The target is the putative ribosomal N-acetyltransferase YdaF from an unclassified Pelotomaculum.

Target sequence: MMFSIEGFKLRQIEKSDLEKILNWRNSDRIRANMFSDHIITMEEHLAWYQRIKQAQNVRCNIFEYNKEPIGLVNFTEIDRKNSICFWGFYLGESKMLGTGLIMGYLGLNYAFNIVDIRKVYGQVFAFNLHSVNFFKKLGFMEEGRFRKHVIKNGVPEDVIFFGLFKEEWNRKKVALEKIVFEDNHS

Starting minibinder sequence: MEEELREILDKLKELLEELKEAAEDGDPDEADDVLIDAEFYLVEFYEILESGDPTPSELSLFPQAIEVFKEILDVVQDFQKKRNGNARRQ

Modelled complex:
């Protein structure tokens, strides 16, 4: 009855993923909540892939279920001096409800245990209530609200800044593992 | 403690009805939002019990919260099945 996390994983982006990611990124649903309004061409997308493939301050991951890509989880602006990074994510053409929390769980575990930093931060349009709620539920704390900070579709929009420390996540995930996820076995 | 736990239980029951409405409307984004809220309230329920010294009466509320959450999951599963059927080429 609880959600099973079996079959879900994060893996490194591959060249073969690029067409699917582009279609997701250019979809109305995903684009509406991105900071850029721009429709991305395949040429731009390939250039982006080549840049991140070589970048030391970026980790770009596919969120997948039983080898089927269903979302993207990225860690950028990885700052080893301050031990912090920015994260961004979205679910693609999801046919499976309830996968967002699993994505967040795997993403934050990856950030704190594989990228191995002390703090993850993110930012989201205040009008993106789904993502605002998602950040809060994962235990993020609001650190600032930047009034009319980004022009989106010609309109100045508020941006909310969220942060989460490793020790805060380690406390939050215990309850999730015990009572929400099905394969949380003794 | 008991009043807080009962308030959360009532909220879970409200979320169950909201979820049924989202499913009837065919609104998967709203259904996911409701599900996330329900998961958070269940976590809060657990955390209140863990941080205190609950009476047997208070402890007995946890199975009730779990049962409501299981109903929420059943609605999610049914909604997901309908979405899969509509999307399939069968």
């Amino acid at each position: 009855m609880m959600f099973s996390i079996e079959g879900f994983k994060l893996r490194q982006i591959e060249k073969s993923d690029l067409e699917k990611i582009l279609n997701w990124r250019n979809s109305d649903r995903i684009r509406a909540n991105m900071f850029s309004d721009h429709i991305i061409t395949m040429e731009e997308h390939l250039a982006w892939y080549q840049r991140i493939k070589q970048a030391q301050n970026v980790r770009c991951n596919i969120f997948e279920y039983n080898k089927e890509p269903i979302g993207l989880v990225n860690f950028t602006e990885i700052d080893r001096k301050n031990s912090i990074c920015f994260w961004g994510f979205y679910l693609g053409e999801s046919k499976m409800l309830g996968t967002g929390l699993i994505m967040g769980y795997l993403g934050l575990n990856y950030a704190f245990n594989i990228v191995d930093i002390r703090k993850v931060y993110g930012q989201v349009f205040a009008f993106n209530l789904h993502s605002v709620n998602f950040f809060k539920k994962l235990g993020f704390m609001e650190e600032g609200r930047f009034r009319k900070h980004v022009i989106k579709n010609g309109v100045p929009e508020d941006v909310i800044f969220f942060g989460l420390f490793k020790e805060e996540w380690n406390r939050k995930k215990v309850a999730l593992e015990k009572i929400v996820f099905e394969d949380n076995h003794s | 403690m008991e009043e807080e736990l009962r308030e959360i239980l009532d909220k879970l029951k409200e979320l169950l009805e909201e979820l049924k409405e989202a499913a009837e409307d065919g609104d998967p984004d709203e259904a996911d939002d409701v599900l996330i809220d329900a998961e958070f309230y269940l976590v809060e329920f657990y955390e209140i019990l863990e941080s205190g010294d609950p009476t047997p009466s208070e402890l007995s509320l946890f199975p009730q919260a779990i049962e409501v959450f299981k109903e929420i999951l059943d609605v999610v599963q049914d909604f997901q099945k309908k979405r899969n059927g509509n999307a399939r080429r069968q």

All structures and outcomes here are computed predictions, judged at the binding interface, rather than measurements.

## Position 62

Mutating the binder's phenylalanine 62 to tryptophan leaves predicted binding about the same. From helix 3, the larger ring settles against the target's Ile179, which phenylalanine only grazes. The added contact brings no clear benefit, so the starting design remains the reference.

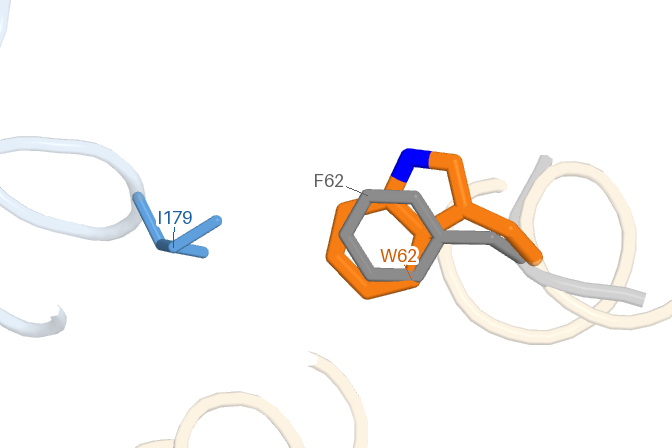
Phenylalanine 62 to tryptophan near Ile179, with the old side chain in gray, the new one in orange and the target in blue. Each close-up shows one of several predicted models, with close polar atoms joined by dashes; a bond that most other predictions lack is treated as absent in the text.

## Position 11

Changing lysine 11 to glutamate gives a poorer predicted binder. Neither side chain makes lasting contact with the target from this spot in helix 1, so the contacts do not explain the cost of reversing the charge.

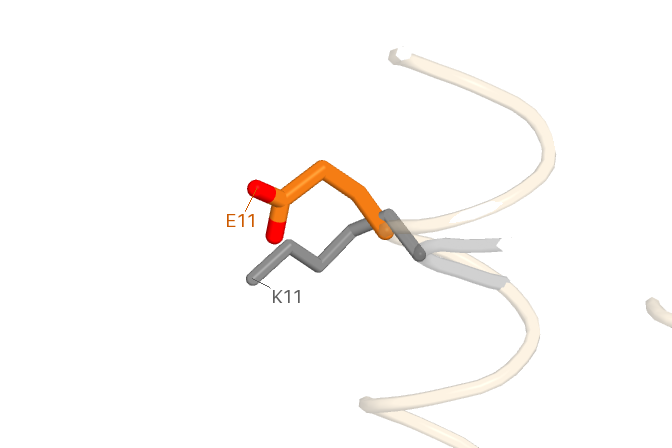
Lysine 11 to glutamate, with no target residue close enough to show.

## Position 39

With glutamate 39 to alanine, the variant is a better predicted binder and becomes the reference. In helix 2, glutamate lies against the target's Phe3, Leu101 and Val180, while alanine touches only Val180. Less contact probably helps here because it removes a charge from oily surroundings that cannot replace its bonds to water.

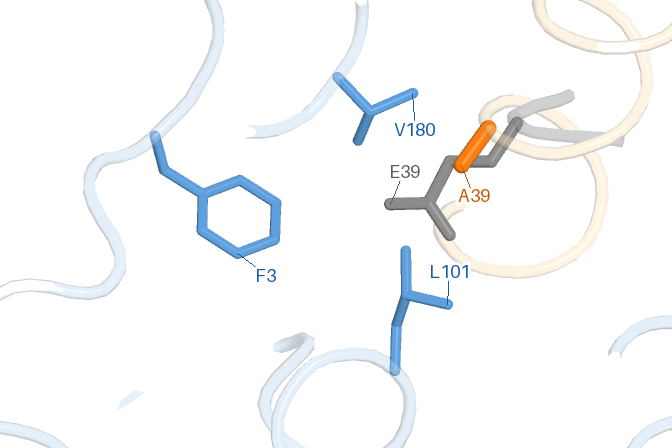
Glutamate 39 to alanine beside the target's Phe3, Leu101 and Val180.

## Positions 39 and 74

Pairing alanine 39 to leucine with aspartate 74 to glutamine makes a poorer predicted binder. Leucine adds contact with the target's Phe3 and Leu101, but the binder's Phe40 loses the target's Leu176 as neighboring contacts rearrange. Position 74, in helix 3, stays clear of the target. Leucine may be too bulky, though neither mutation is tested alone.

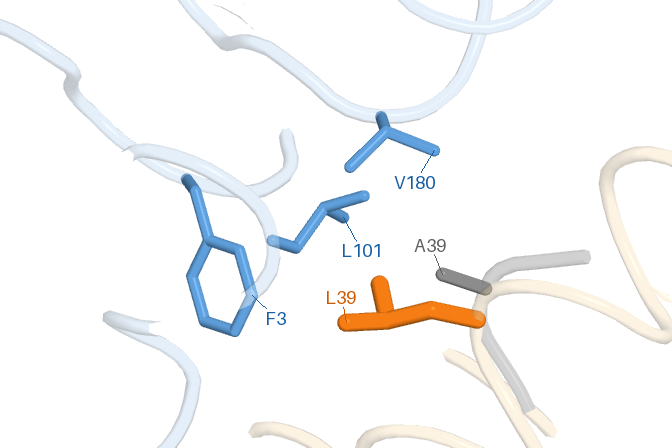
Alanine 39 to leucine among the target's Phe3, Leu101 and Val180.

## Position 36

The variant carrying isoleucine 36 to valine is a poorer predicted binder. This helix 2 residue keeps its contact with the target's Phe134 and even picks up Leu101, so the contacts offer no clear explanation. The shorter side chain may fill the space less snugly.

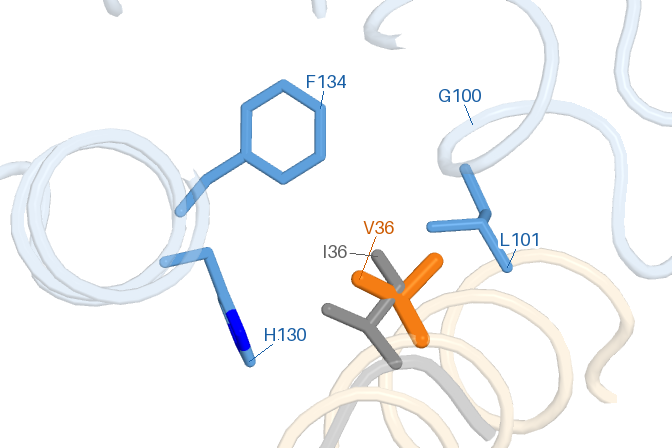
Isoleucine 36 to valine near the target's Gly100, Leu101, His130 and Phe134.

## Positions 35 and 40

Together, leucine 35 to arginine and phenylalanine 40 to asparagine produce a far poorer predicted binder, with no reliable bound arrangement. In the reference, Leu35 rests on the target's Phe3 and Gly98, while Phe40 nestles among Leu101, Lys137, Leu138, Lys172 and Leu176. Polar replacements likely disrupt this hydrophobic center of helix 2, though their separate effects are unknown.

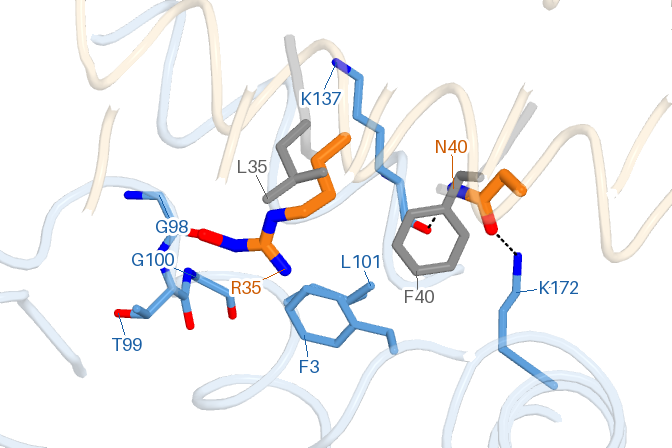
Leucine 35 to arginine and phenylalanine 40 to asparagine, with target residues including Phe3, Leu101, Lys137 and Lys172.

## Position 80

Swapping glutamine 80 to arginine yields a poorer predicted binder. From helix 3, glutamine hydrogen-bonds to the backbone of Lys95 and Leu97 in a target loop and leans on Met96. Arginine retains only the Leu97 bond, suggesting that the shorter amide matches the loop better.

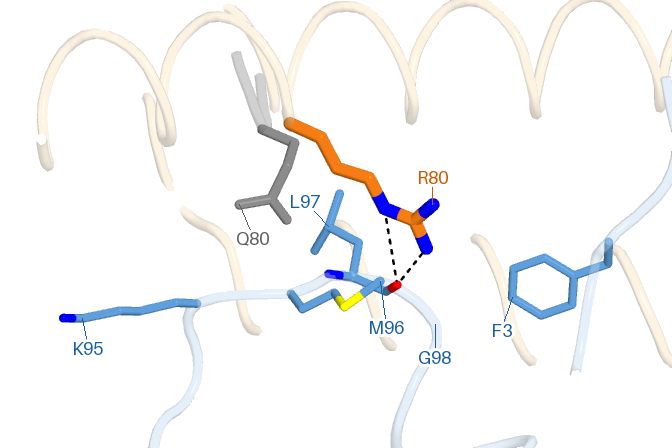
Glutamine 80 to arginine beside the target's Lys95, Met96 and Leu97.

## Positions 42 and 46

Combining leucine 42 to lysine with tyrosine 46 to phenylalanine results in a poorer predicted binder. Both original helix 2 residues cover the target's Ile179, and Tyr46 also touches Ala175 and hydrogen-bonds to Lys178. Neither replacement holds a contact, and the binder shifts. The new charge, the missing hydroxyl or both could be responsible.

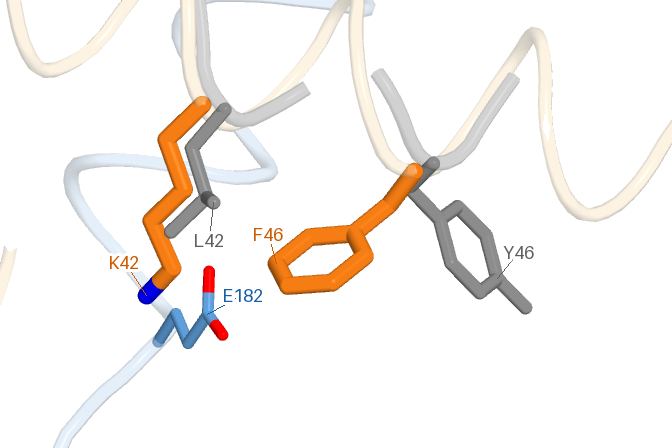
Leucine 42 to lysine and tyrosine 46 to phenylalanine near the target's Glu182, with the old binder overlaid on the new pose.

## Position 80 again

Glutamine 80 to valine makes the variant a poorer predicted binder. Valine lies against the target's Met96 and Leu97, but its side chain cannot form hydrogen bonds. Taken with the arginine variant, this suggests that glutamine's particular grip on the loop backbone matters.

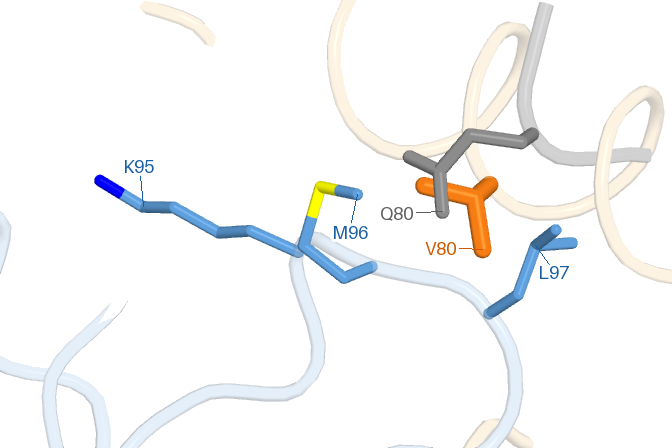
Glutamine 80 to valine next to the target's Lys95, Met96 and Leu97.

## Position 83

Trimming arginine 83 to alanine leaves a poorer predicted binder. Arginine reaches from helix 3 to hydrogen-bond with the backbone of the target's Ser94 and lie along Leu97. Alanine does neither, which probably loosens the hold on this loop.

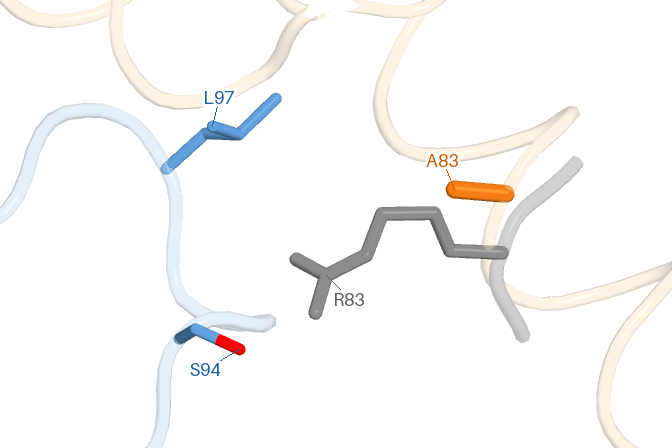
Arginine 83 to alanine opposite the target's Ser94 and Leu97.

## Positions 57 and 76

A variant with serine 57 to glutamate and valine 76 to alanine is a better predicted binder, and both helix 3 mutations enter the reference. Position 57 has no lasting target contact either way, and Ala76 only brushes the target's Leu97, where valine rested. Meanwhile, the binder's Ala39 and Phe69 gain contact with Phe3, and its Gln80 trades packing on Met96 for Leu97. A smaller residue 76 may let the binder settle differently, but neither mutation can be credited alone.

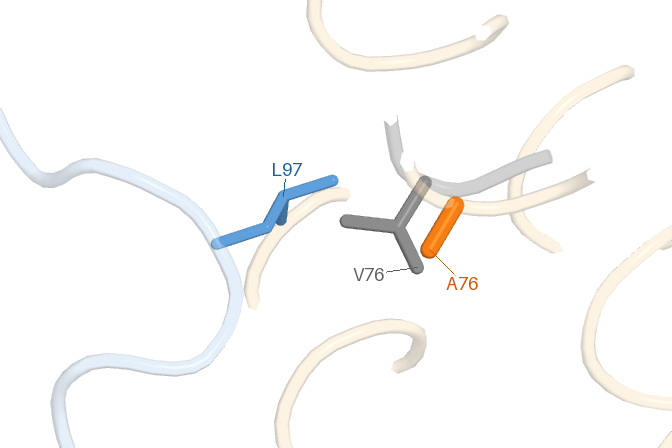
Valine 76 to alanine beside the target's Leu97.

## Position 33

After aspartate 33 to alanine, the design is neither a better nor a poorer predicted binder, and the reference stands. This helix 2 position still touches the target's His130 but loses its hydrogen bond. The binder's Glu30 bonds to His130 instead, and its Asp29 forms a salt bridge with the target's Arg29, possibly compensating.

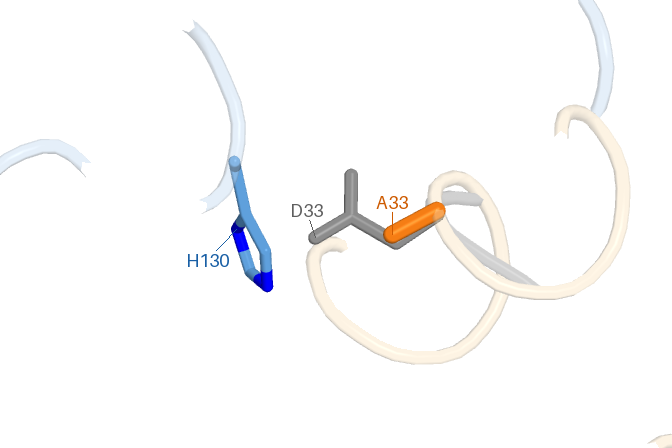
Aspartate 33 to alanine next to the target's His130.

## Positions 43 and 73

Introducing valine 43 to proline alongside leucine 73 to isoleucine gives a poorer predicted binder. In helix 3, residue 73 keeps the target's Met2 and Phe3. Residue 43 exchanges Ile179 for Val180, and the binder's Tyr46 loses Ala175 and Lys178. Proline lacks the backbone hydrogen that helices use and may distort helix 2, although the isoleucine could also contribute.

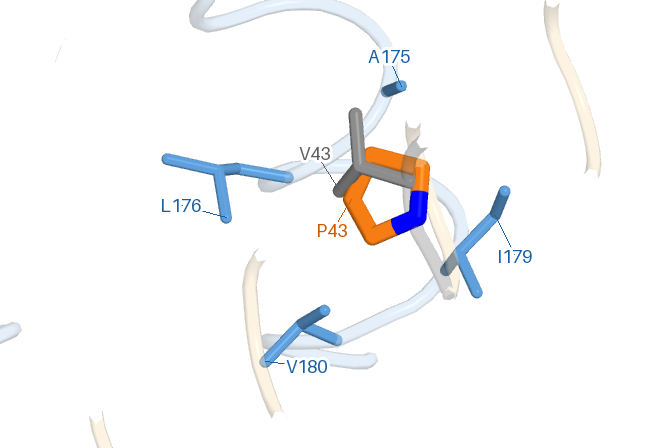
Valine 43 to proline facing the target's Ala175, Leu176, Ile179 and Val180.

## Position 39 again

Alanine 39 to proline creates a better predicted binder, which takes over as the reference. Proline keeps the target's Phe3 and Val180 and adds Leu101, while the binder's Leu35 and Ile36 gain contact with Gly98 and Gly100. Despite its usual cost in a helix, the compact ring seems to fill this site without glutamate's charge or leucine's reach.

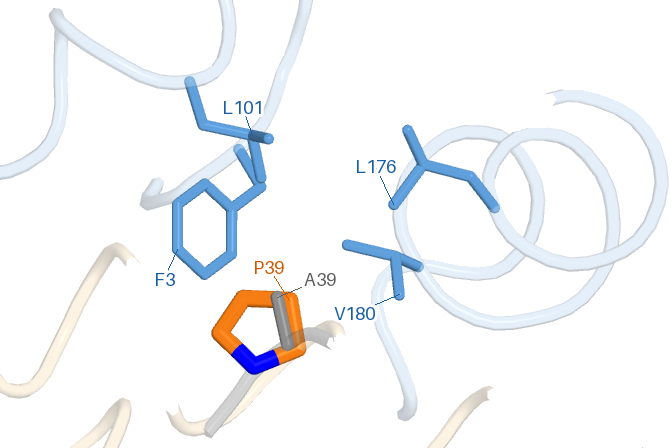
Alanine 39 to proline among the target's Phe3, Leu101, Leu176 and Val180.

## Positions 31 and 37

With alanine 31 to tryptophan and aspartate 37 to glutamate, the design is a far poorer predicted binder. In helix 2, tryptophan presses on the target's Leu97, which alanine only skims, and glutamate preserves the hydrogen bond to Asn133. However, the binder's Asp32 loses its packing against Leu97, and Gln80 loses its bond to the target's Lys95. Tryptophan may crowd the loop, but its effect cannot be separated from glutamate's.

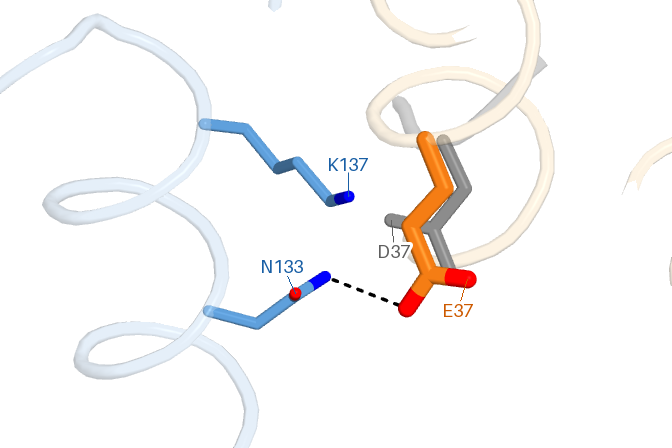
Aspartate 37 to glutamate beside the target's Asn133 and Lys137.

## Position 43

Enlarging valine 43 to phenylalanine makes a far poorer predicted binder. The ring keeps the target's Ala175 and Ile179 but trades Leu176 for Val174. The binder's Pro39 also loses Leu101, and its Phe40 loses Leu138, suggesting that the extra bulk pries helix 2 from its seat.

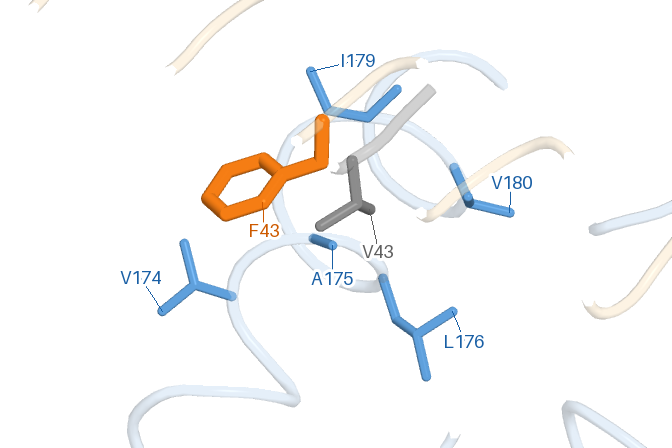
Valine 43 to phenylalanine against the target's Val174, Ala175, Leu176, Ile179 and Val180.

## Position 41

Tyrosine 41 to aspartate gives an about equally good predicted binder, so the reference is unchanged. From helix 2, aspartate forms a salt bridge with the target's Lys137, which tyrosine hardly reaches. Competition from water may explain why the pairing adds so little.

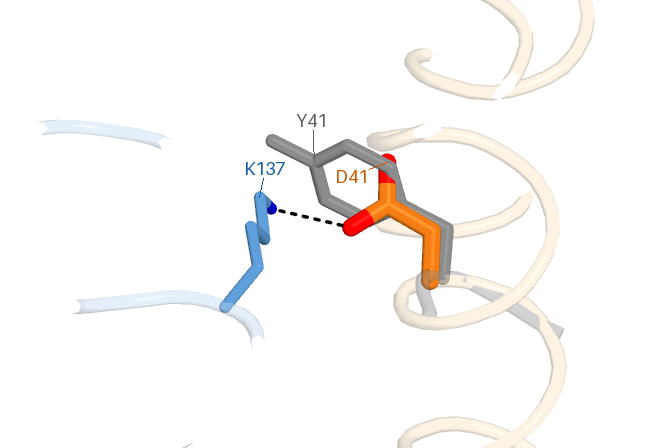
Tyrosine 41 to aspartate near the target's Lys137.

## What this target favors

The best design carries glutamate 39 to proline, serine 57 to glutamate and valine 76 to alanine. It is a far better predicted binder than the starting design, with a confidently modelled interface.

Final sequence: MEEELREILDKLKELLEELKEAAEDGDPDEADDVLIDAPFYLVEFYEILESGDPTPEELSLFPQAIEVFKEILDVAQDFQKKRNGNARRQ

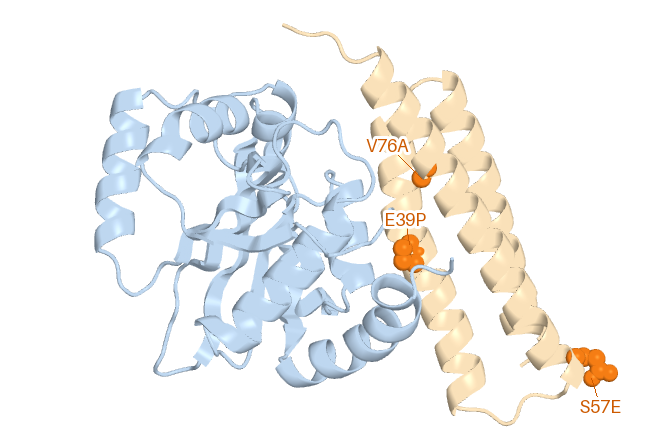
The final complex, with the target in pale blue, the binder in pale orange and side chains that differ from the start as orange spheres.

The predictions favor a closely fitted hydrophobic face on the binder's helix 2. Leu35, Ile36 and Phe40 cover the target around Phe3, Leu101, Phe134 and Leu138, while Leu42, Val43 and Tyr46 meet the helix bearing Ala175 and Ile179. Position 39 does best with a compact, uncharged side chain, especially proline, and position 43 with the modest size of valine.

On the binder's helix 3, the predictions favor polar side chains that reach the backbone of the target loop from Ser94 to Leu97: glutamine at 80 and arginine at 83. Alanine at 76 does well, though it is tested only together with Glu57.

The changes to avoid, by these predictions, are charged or strongly polar substitutions in the hydrophobic face, bulk at 43 and loss of the loop hydrogen bonds. Extra contacts at the rim, as at binder positions 41 and 62, bring no clear predicted gain.